Engineer: The binder covers a mostly helical surface of bacterial ribosomal protein bL12, where leucine and valine side chains lie among lysines. The design is a minibinder of 63 residues.

The target sequence: MADLKKFAEELVNLTVKEVNELAKILKEEYGIEPAAAAVAVAAPAAADAAPAAAEKTSFDVILKNAGGQKLQIVKLVKDLTGLGLKEAKAVVDAAPGPVKEGVSKEEAENIKKTLEESGAEVELK

The starting binder: SYSIRELQRLAQRLFNMYERTERALRRAEAAGDRRRARRLRRRLDMLATETEITDAMIDRAAQ

Here is the predicted structure of the unmutated complex.
């Protein structure tokens, strides 16, 4: 039981210095294998296209152009993909390309609208 | 604590510095300047971390 709630309270009570040191240690210990982590994150979320359904209701959000507010677009892509800043920036720099795959029409349209409000050019496929 | 607007300005500054440093890294790599490239890679890592921390502070302030 190790008191996960107690651990969370201790974590919140750490000083800023201690939080920074913990983050550094975690990055150093786990930063060596980024490709394996990226594959694992992508596979579970995107895997099931509807194989027998007559109509596909899943859509891909394609970033065509980041526009004039590139930091905002990179931040949104980071949130959408779960990647770090460097990787999310690489996705934006590689436009045109996908930033989210296999989402409902409604979700895809919301993502497209959010990106377009920040000046990006977006296409749904 | 700083306002969300002040934190957003800081994040934009850090991102701009990141992009300048990234271009400088590409130039150092093209010139074969390994010592400079190593220094610039370290600087990029630091700037990315600082930007991510600033973004986390913005997200907490918005709650």
């Amino acid at each position: 039981m190790a008191d996960l709630k107690k651990f969370a309270e201790e974590l919140v009570n750490l000083t800023v210095k201690e939080v920074n040191e913990l983050a550094k240690i975690l990055k150093e210990e786990y930063g060596i294998e980024p490709a394996a982590a990226a594959v694992a994150v992508a596979a579970p979320a995107a895997a099931d296209a509807a194989p027998a359904a007559a109509e596909k209701t899943s859509f891909d959000v394609i970033l065509k152009n980041a526009g004039g507010q590139k930091l905002q677009i990179v931040k949104l892509v980071k949130d959408l993909t779960g990647l770090g800043l460097k990787e999310a920036k690489a996705v934006v720099d590689a436009a045109p390309g996908p930033v989210k795959e296999g989402v409902s029409k409604e979700e895809a349209e919301n993502i497209k609208k959010t990106l377009e409000e920040s000046g990006a050019e977006v296409e749904l496929k | 604590s700083y306002s969300i607007r002040e934190l957003q300005r800081l994040a934009q500054r850090l991102f701009n510095m990141y992009e300048r440093t990234e271009r400088a890294l590409r130039r150092a790599e093209a010139a074969g300047d390994r010592r400079r490239a190593r220094r610039l890679r370290r600087r990029l890592d630091m700037l990315a971390t600082e930007t991510e921390i600033t973004d986390a502070m913005i997200d907490r302030a918005a709650q």

Analyst: Every structure and binding effect here is computed, and none is measured. Each mutant is compared with the baseline, the best design up to that point, and all changes are in the binder.

Engineer: Thr51, in the binder's second helix, rests against the target's Leu85. What does Thr51Ile do?

Analyst: It is predicted to be beneficial, and becomes the baseline. Ile51 keeps the same partner. Both side chains branch near the backbone, but isoleucine replaces the hydroxyl with hydrocarbon, which probably suits a leucine neighbor better.

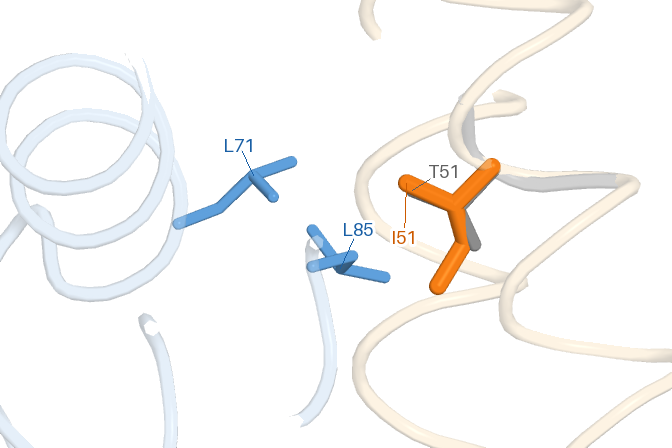
Thr51Ile near the target's Leu71 and Leu85, with the old binder laid onto the new pose, the old side chain gray, the new one orange and target residues blue. Throughout, dashed lines are the polar contacts of just the one model drawn; a bond that most other predictions lack is treated as absent in the text.

Engineer: Leu14, in the first helix, grazes the target's Val12. And Leu14Met?

Analyst: That is predicted to be neutral, so the baseline stays. Met14 meets the target's Leu11, apparently trading one modest hydrophobic contact for another.

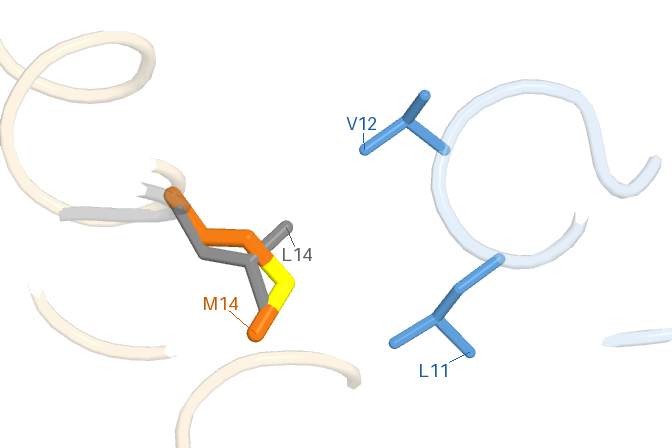
Leu14Met beside the target's Leu11 and Val12.

Engineer: Tyr2, in a loop, lies against the target's Ala2, Leu4 and Phe7, while Gln12 touches its Leu71. How does Tyr2Ile with Gln12Leu fare?

Analyst: The pair is computed to be unfavorable and is dropped. Ile2 finds no stable partner, Leu12 only brushes the target's Leu71, and the binder's Ile53 loses the target's Leu22. Reduced packing may explain it, though neither change can be blamed alone.

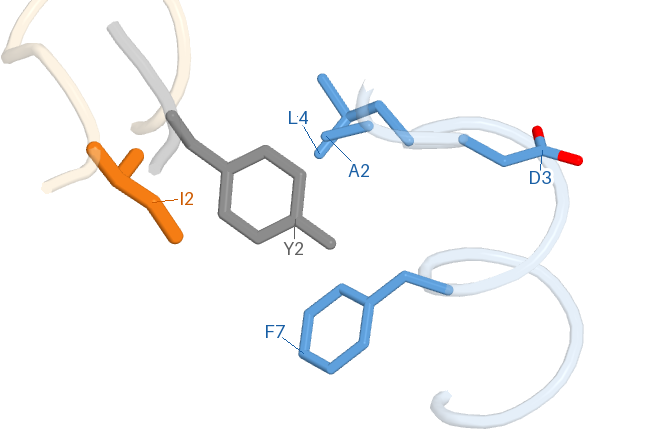
Tyr2Ile with the target's Ala2, Asp3, Leu4 and Phe7.

Engineer: Consider Leu10Ile, Arg13Lys and Asp59Asn. On the target, Leu10 contacts Leu4, Phe7 and Ala8, Arg13 skims Lys5 and Ala8, and Asp59 forms a salt bridge with Lys75.

Analyst: The combination is predicted to be neutral and is not kept. Ile10 retains the target's Leu4 and Phe7, while Lys13 and Asn59 make no lasting contact. The bridge to Lys75 seems dispensable here, perhaps because water competes for exposed charges.

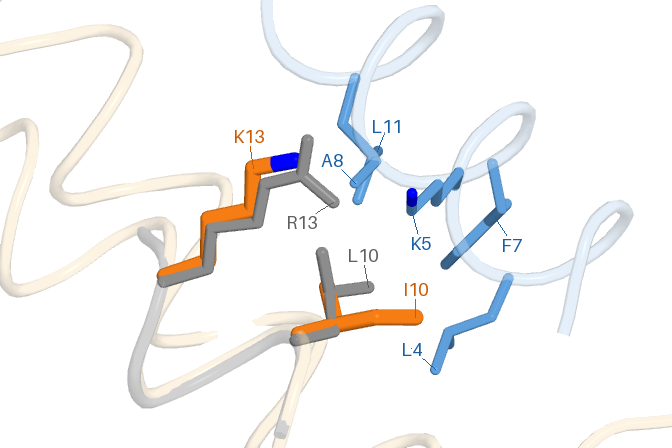
Leu10Ile and Arg13Lys near the target's Leu4, Lys5, Phe7, Ala8 and Leu11.

Engineer: Arg43, in the second helix, just reaches the target's Val12. What about Arg43Asn?

Analyst: A neutral result is predicted, leaving the baseline in place. The shorter asparagine gives up that contact, which was probably too marginal to matter.

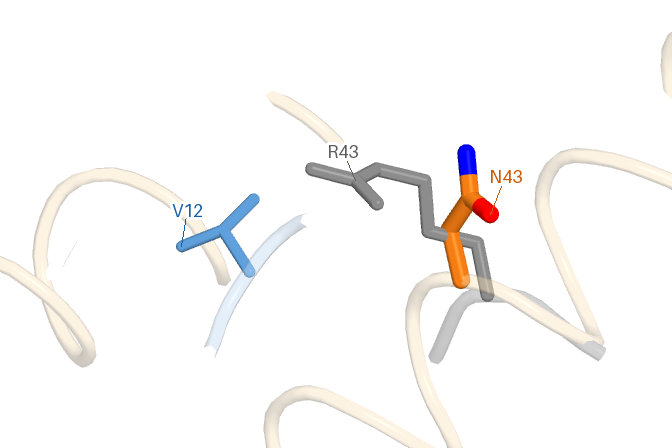
Arg43Asn near the target's Val12.

Engineer: Take Glu19Gln, Glu52Asp and Arg60Gln together. Glu19 forms salt bridges with the target's Lys70 and Lys89, close to its like-charged Asp93. Glu52 lies against the target's Lys78 and Leu85 and hydrogen-bonds to the Leu85 backbone. Arg60 touches the target's Tyr30 and bonds to its backbone.

Analyst: This mutant is predicted to be strongly deleterious and is discarded. Gln19 loses both bridges and touches the target's Leu71 instead. Asp52 keeps the backbone bond and forms a bridge to the target's Lys78, but sits near its negative Glu87. Gln60 moves to the target's Ile32.

The binder's Phe15 also slips from the target's Lys70 and Val74 toward Lys75, and Gln12 loses the target's Leu71. Removing the charge at position 19 may let the helix drift, but the other changes could contribute.

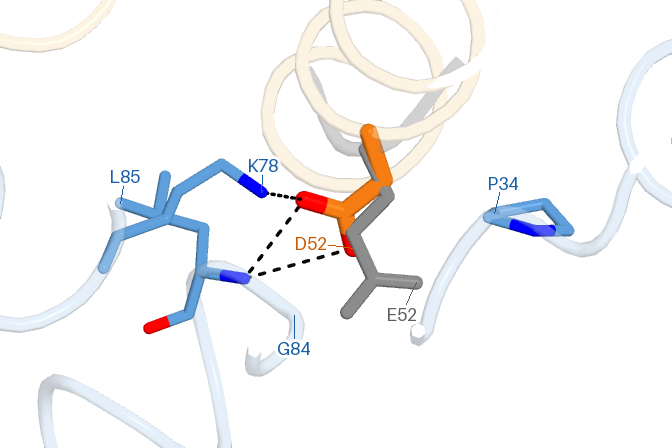
Glu52Asp among the target's Pro34, Lys78, Gly84 and Leu85.

Engineer: In the first helix, Phe15 nestles among the target's Lys70, Leu71, Val74 and Lys89, and Tyr18 leans on its Lys86 and Lys89. What follows from Phe15Ser with Tyr18Glu?

Analyst: They are computed to be highly unfavorable, and the baseline stands. The binder cannot be placed reliably, so new contacts are unknown. Aromatic rings can cover both hydrophobic residues and the hydrocarbon stems of lysines, and losing both rings plausibly removes much of that cover.

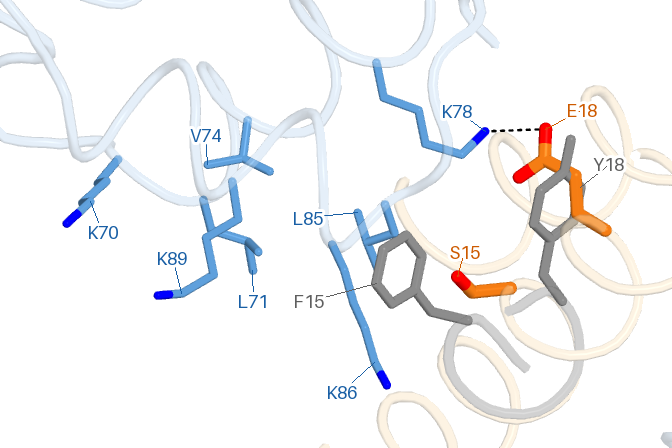
Phe15Ser and Tyr18Glu with the target's Lys70, Leu71, Val74, Lys78, Leu85, Lys86 and Lys89.

Engineer: How about Gln12Met, Phe15Ile and Ile51His? Gln12 touches the target's Leu71, Phe15 occupies that same hollow, and Ile51 meets the target's Leu85.

Analyst: The set is predicted to be severely deleterious and is not adopted. No dependable arrangement emerges. Isoleucine may not fill the space of a flat ring, and histidine is a more polar neighbor for leucine, but these effects cannot be separated.

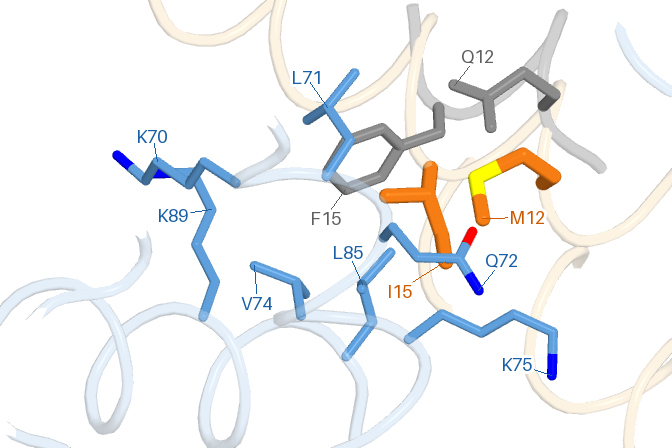
Phe15Ile and Gln12Met near the target's Lys70, Leu71, Gln72, Val74, Lys75, Leu85 and Lys89.

Engineer: Met17 contacts the target's Val12, and Glu50 its Leu11. What comes of Met17Arg with Glu50Asp?

Analyst: Their joint effect is predicted to be neutral, and neither is carried forward. Both positions keep their partners. Arginine's long stem can presumably stand in for methionine, and the acid at position 50 seems to tolerate shortening.

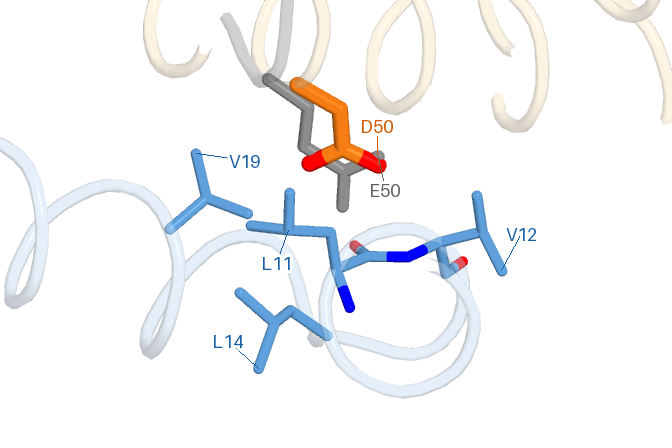
Glu50Asp near the target's Leu11, Val12, Leu14 and Val19.

Engineer: Another mutant combines Glu6Ile, Phe15Gln and Met46Trp. Glu6 touches the target's Leu4, Phe15 sits by its Leu71 and Val74, and Met46 lies against its Thr15 and Val16.

Analyst: It is computed to be very unfavorable and is set aside. The binder's placement becomes uncertain. Polar glutamine is probably a poor substitute for the ring, though the bulk of Trp46 or the change at position 6 could also matter.

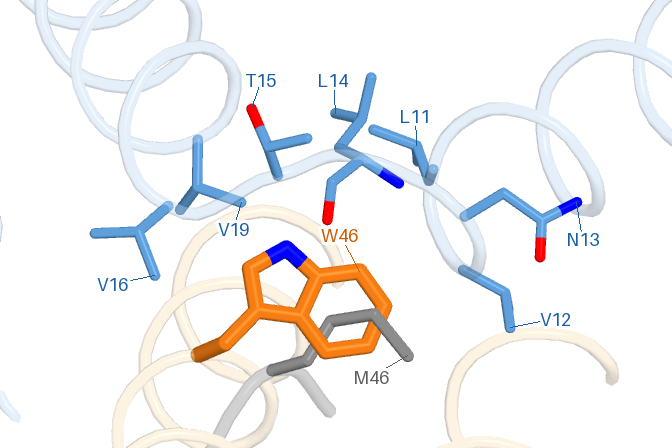
Met46Trp beside the target's Leu11, Val12, Asn13, Leu14, Thr15, Val16 and Val19.

Engineer: And Glu6Arg alone, reversing the charge of the residue that touches the target's Leu4?

Analyst: The reversal is predicted to be neutral, so nothing is replaced. Arg6 has no persistent target contact, suggesting that neither the charge nor the original contact counts for much.

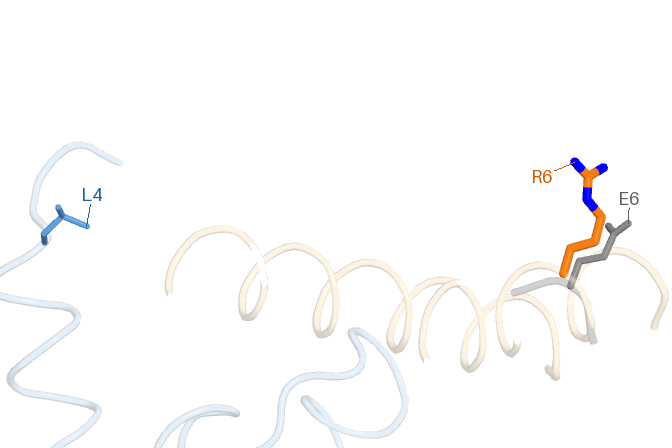
Glu6Arg near the target's Leu4.

Engineer: What does Glu19Trp do, where the glutamate bridges the target's Lys70 and Lys89?

Analyst: It is predicted to be sharply deleterious and is rejected. There is no trustworthy model of the complex, but this single change does isolate position 19. Tryptophan cannot pair with the lysines as a carboxylate does, and its size may add crowding.

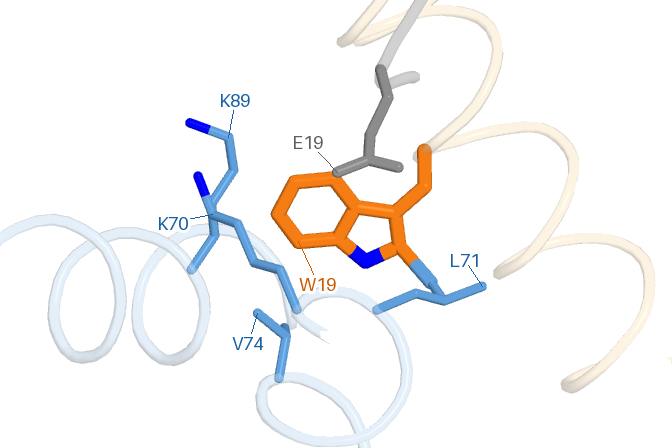
Glu19Trp with the target's Lys70, Leu71, Val74 and Lys89.

Engineer: Consider Tyr2Val, Phe15Trp and Arg42Trp. Tyr2 contacts the target's Ala2, Leu4 and Phe7, Phe15 fits among its Lys70, Leu71, Val74 and Lys89, and Arg42 has no regular partner.

Analyst: Together they are computed to be strongly unfavorable, and the baseline holds. Again the binder has no reliable position. Even a larger aromatic may misfit the hollow. Each Phe15 replacement so far accompanies a large predicted loss, although always alongside other changes.

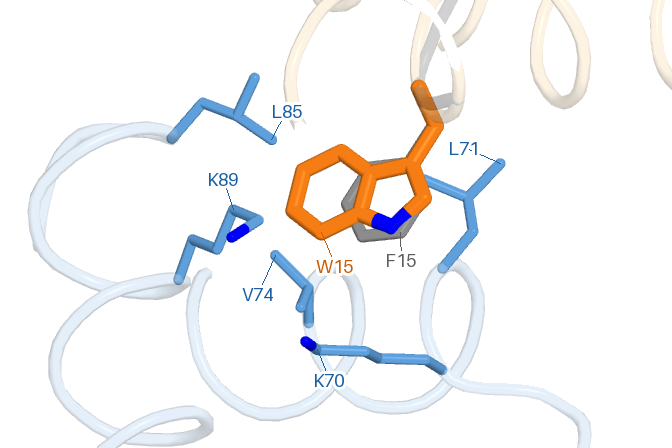
Phe15Trp, with the mutant laid onto the baseline's pose, near the target's Lys70, Leu71, Val74, Leu85 and Lys89.

Engineer: What about Glu19Pro, at that first-helix position between the target's Lys70 and Lys89?

Analyst: Proline is predicted to be highly deleterious and is not kept. It yields no credible bound arrangement. It can disrupt a helix, but it also shares something with glutamine and tryptophan: none has a negative charge. Lost salt bridges are the simplest explanation fitting all of them.

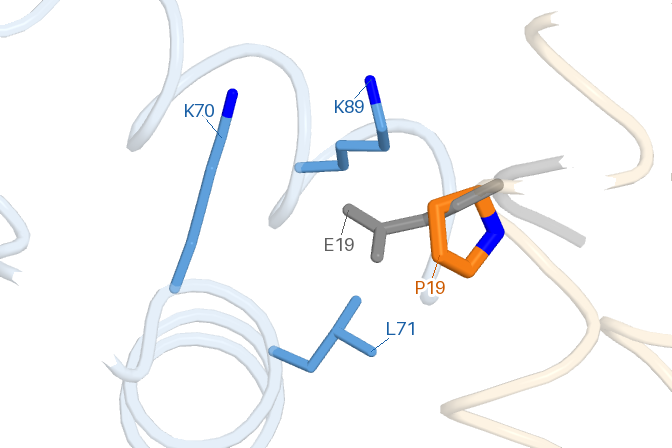
Glu19Pro near the target's Lys70, Leu71 and Lys89.

Engineer: Ser3, in a loop, and Arg41, in the second helix, have no stable target contacts, while Asp55 rests on the target's Lys75. How do Ser3Thr, Arg41Tyr and Asp55Phe fare?

Analyst: The mutant is computed to be favorable, and all three changes enter the baseline. Thr3 stays unengaged, Tyr41 hydrogen-bonds to the target's Lys86, and Phe55 spreads across its Leu71, Lys75, Lys78 and Leu85. The binder's Tyr18 also reaches that Leu85. A ring covering leucines and lysine stems is a plausible source of the gain, but Phe55 is not examined alone.

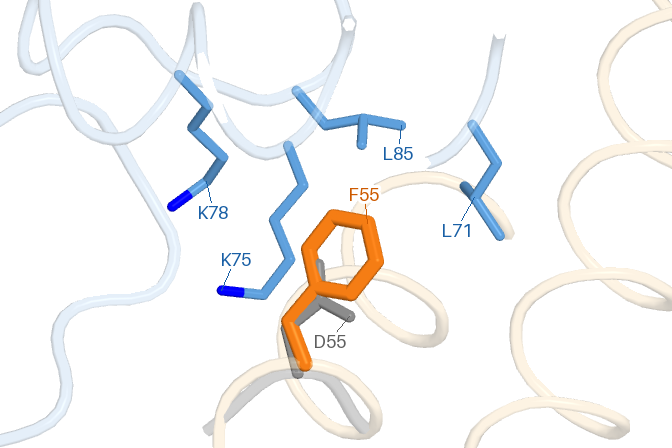
Asp55Phe among the target's Leu71, Lys75, Lys78 and Leu85.

Engineer: Gln8 makes no sustained target contact, and Glu50 touches the target's Leu11. And Gln8Lys with Glu50Asp?

Analyst: These are predicted to be neutral, so the baseline is unchanged. Lys8 remains free and Asp50 keeps its partner, while the binder's Glu52 loses a contact with the target's Pro34. Both changed positions appear tolerant.

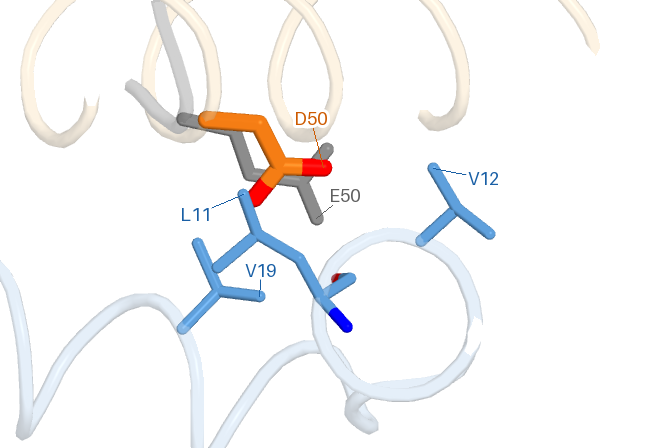
Glu50Asp with the target's Leu11, Val12 and Val19.

Engineer: In the second helix, Ile53 lies against the target's Leu22 and Leu26, and Ala62 has no steady partner. What happens with Ile53Ser and Ala62Glu?

Analyst: The pair is predicted to be beneficial and becomes the baseline. Neither new residue holds a target contact, and the binder shifts. Its Tyr2 loses the target's Leu4, its Leu10 loses the target's Ala8, and its Tyr41 no longer bonds to the target's Lys86. These contacts do not explain the gain.

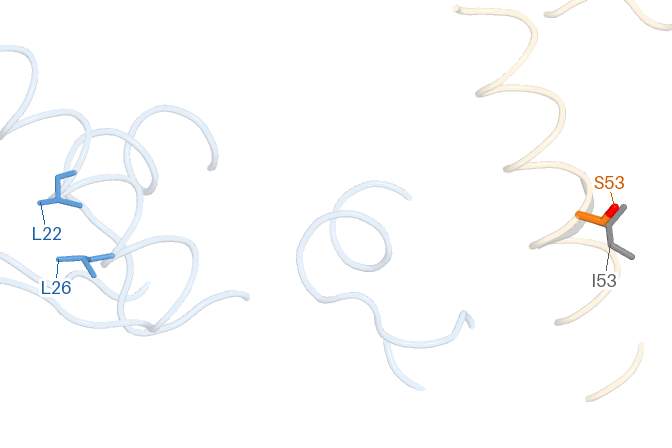
Ile53Ser near the target's Leu22 and Leu26.

Engineer: Which design comes out best overall?

Analyst: That last baseline, carrying Ser3Thr, Arg41Tyr, Thr51Ile, Ile53Ser, Asp55Phe and Ala62Glu. It is computed to be far more favorable than the start, with a confidently modelled interface.

Its sequence: SYTIRELQRLAQRLFNMYERTERALRRAEAAGDRRRARRLYRRLDMLATEIESTFAMIDRAEQ

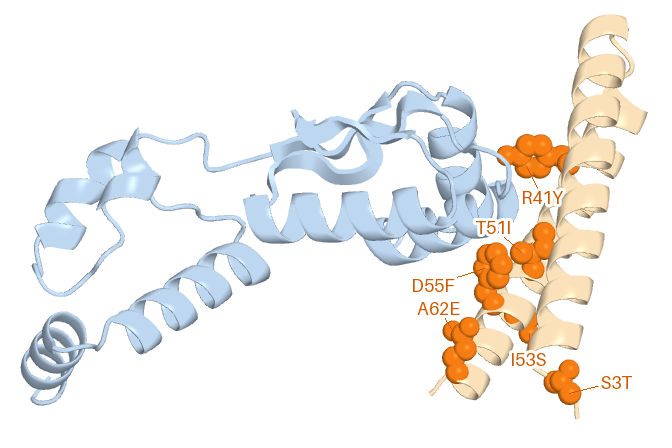
The whole final complex, with the target pale blue, the binder pale orange and side chains that differ from the start as orange spheres.

Engineer: So what does this target want from a binder?

Analyst: The predictions favor hydrophobic cover for the target's Leu71, Val74 and Leu85, with acids meeting the surrounding lysines. On the binder, that means phenylalanine at position 15, isoleucine at 51 and probably phenylalanine at 55. Glu19 should keep its charge for the target's Lys70 and Lys89, despite the nearby Asp93.

Around these, the final model has the binder's Gln12 on the target's Leu71, Tyr18 and Glu22 on its Lys89, Asp45 on its Lys86, and Ala48 and Glu52 on its Leu85, with Glu52 bonding to the backbone. The bridge from the binder's Asp59 to the target's Lys75 looks less essential.

Contacts with the target's N-terminal region appear more negotiable, and several can be lost without a predicted penalty. The predictions argue mainly against replacing Glu19 with an uncharged residue and, on less direct evidence, against making Phe15 smaller, larger or polar.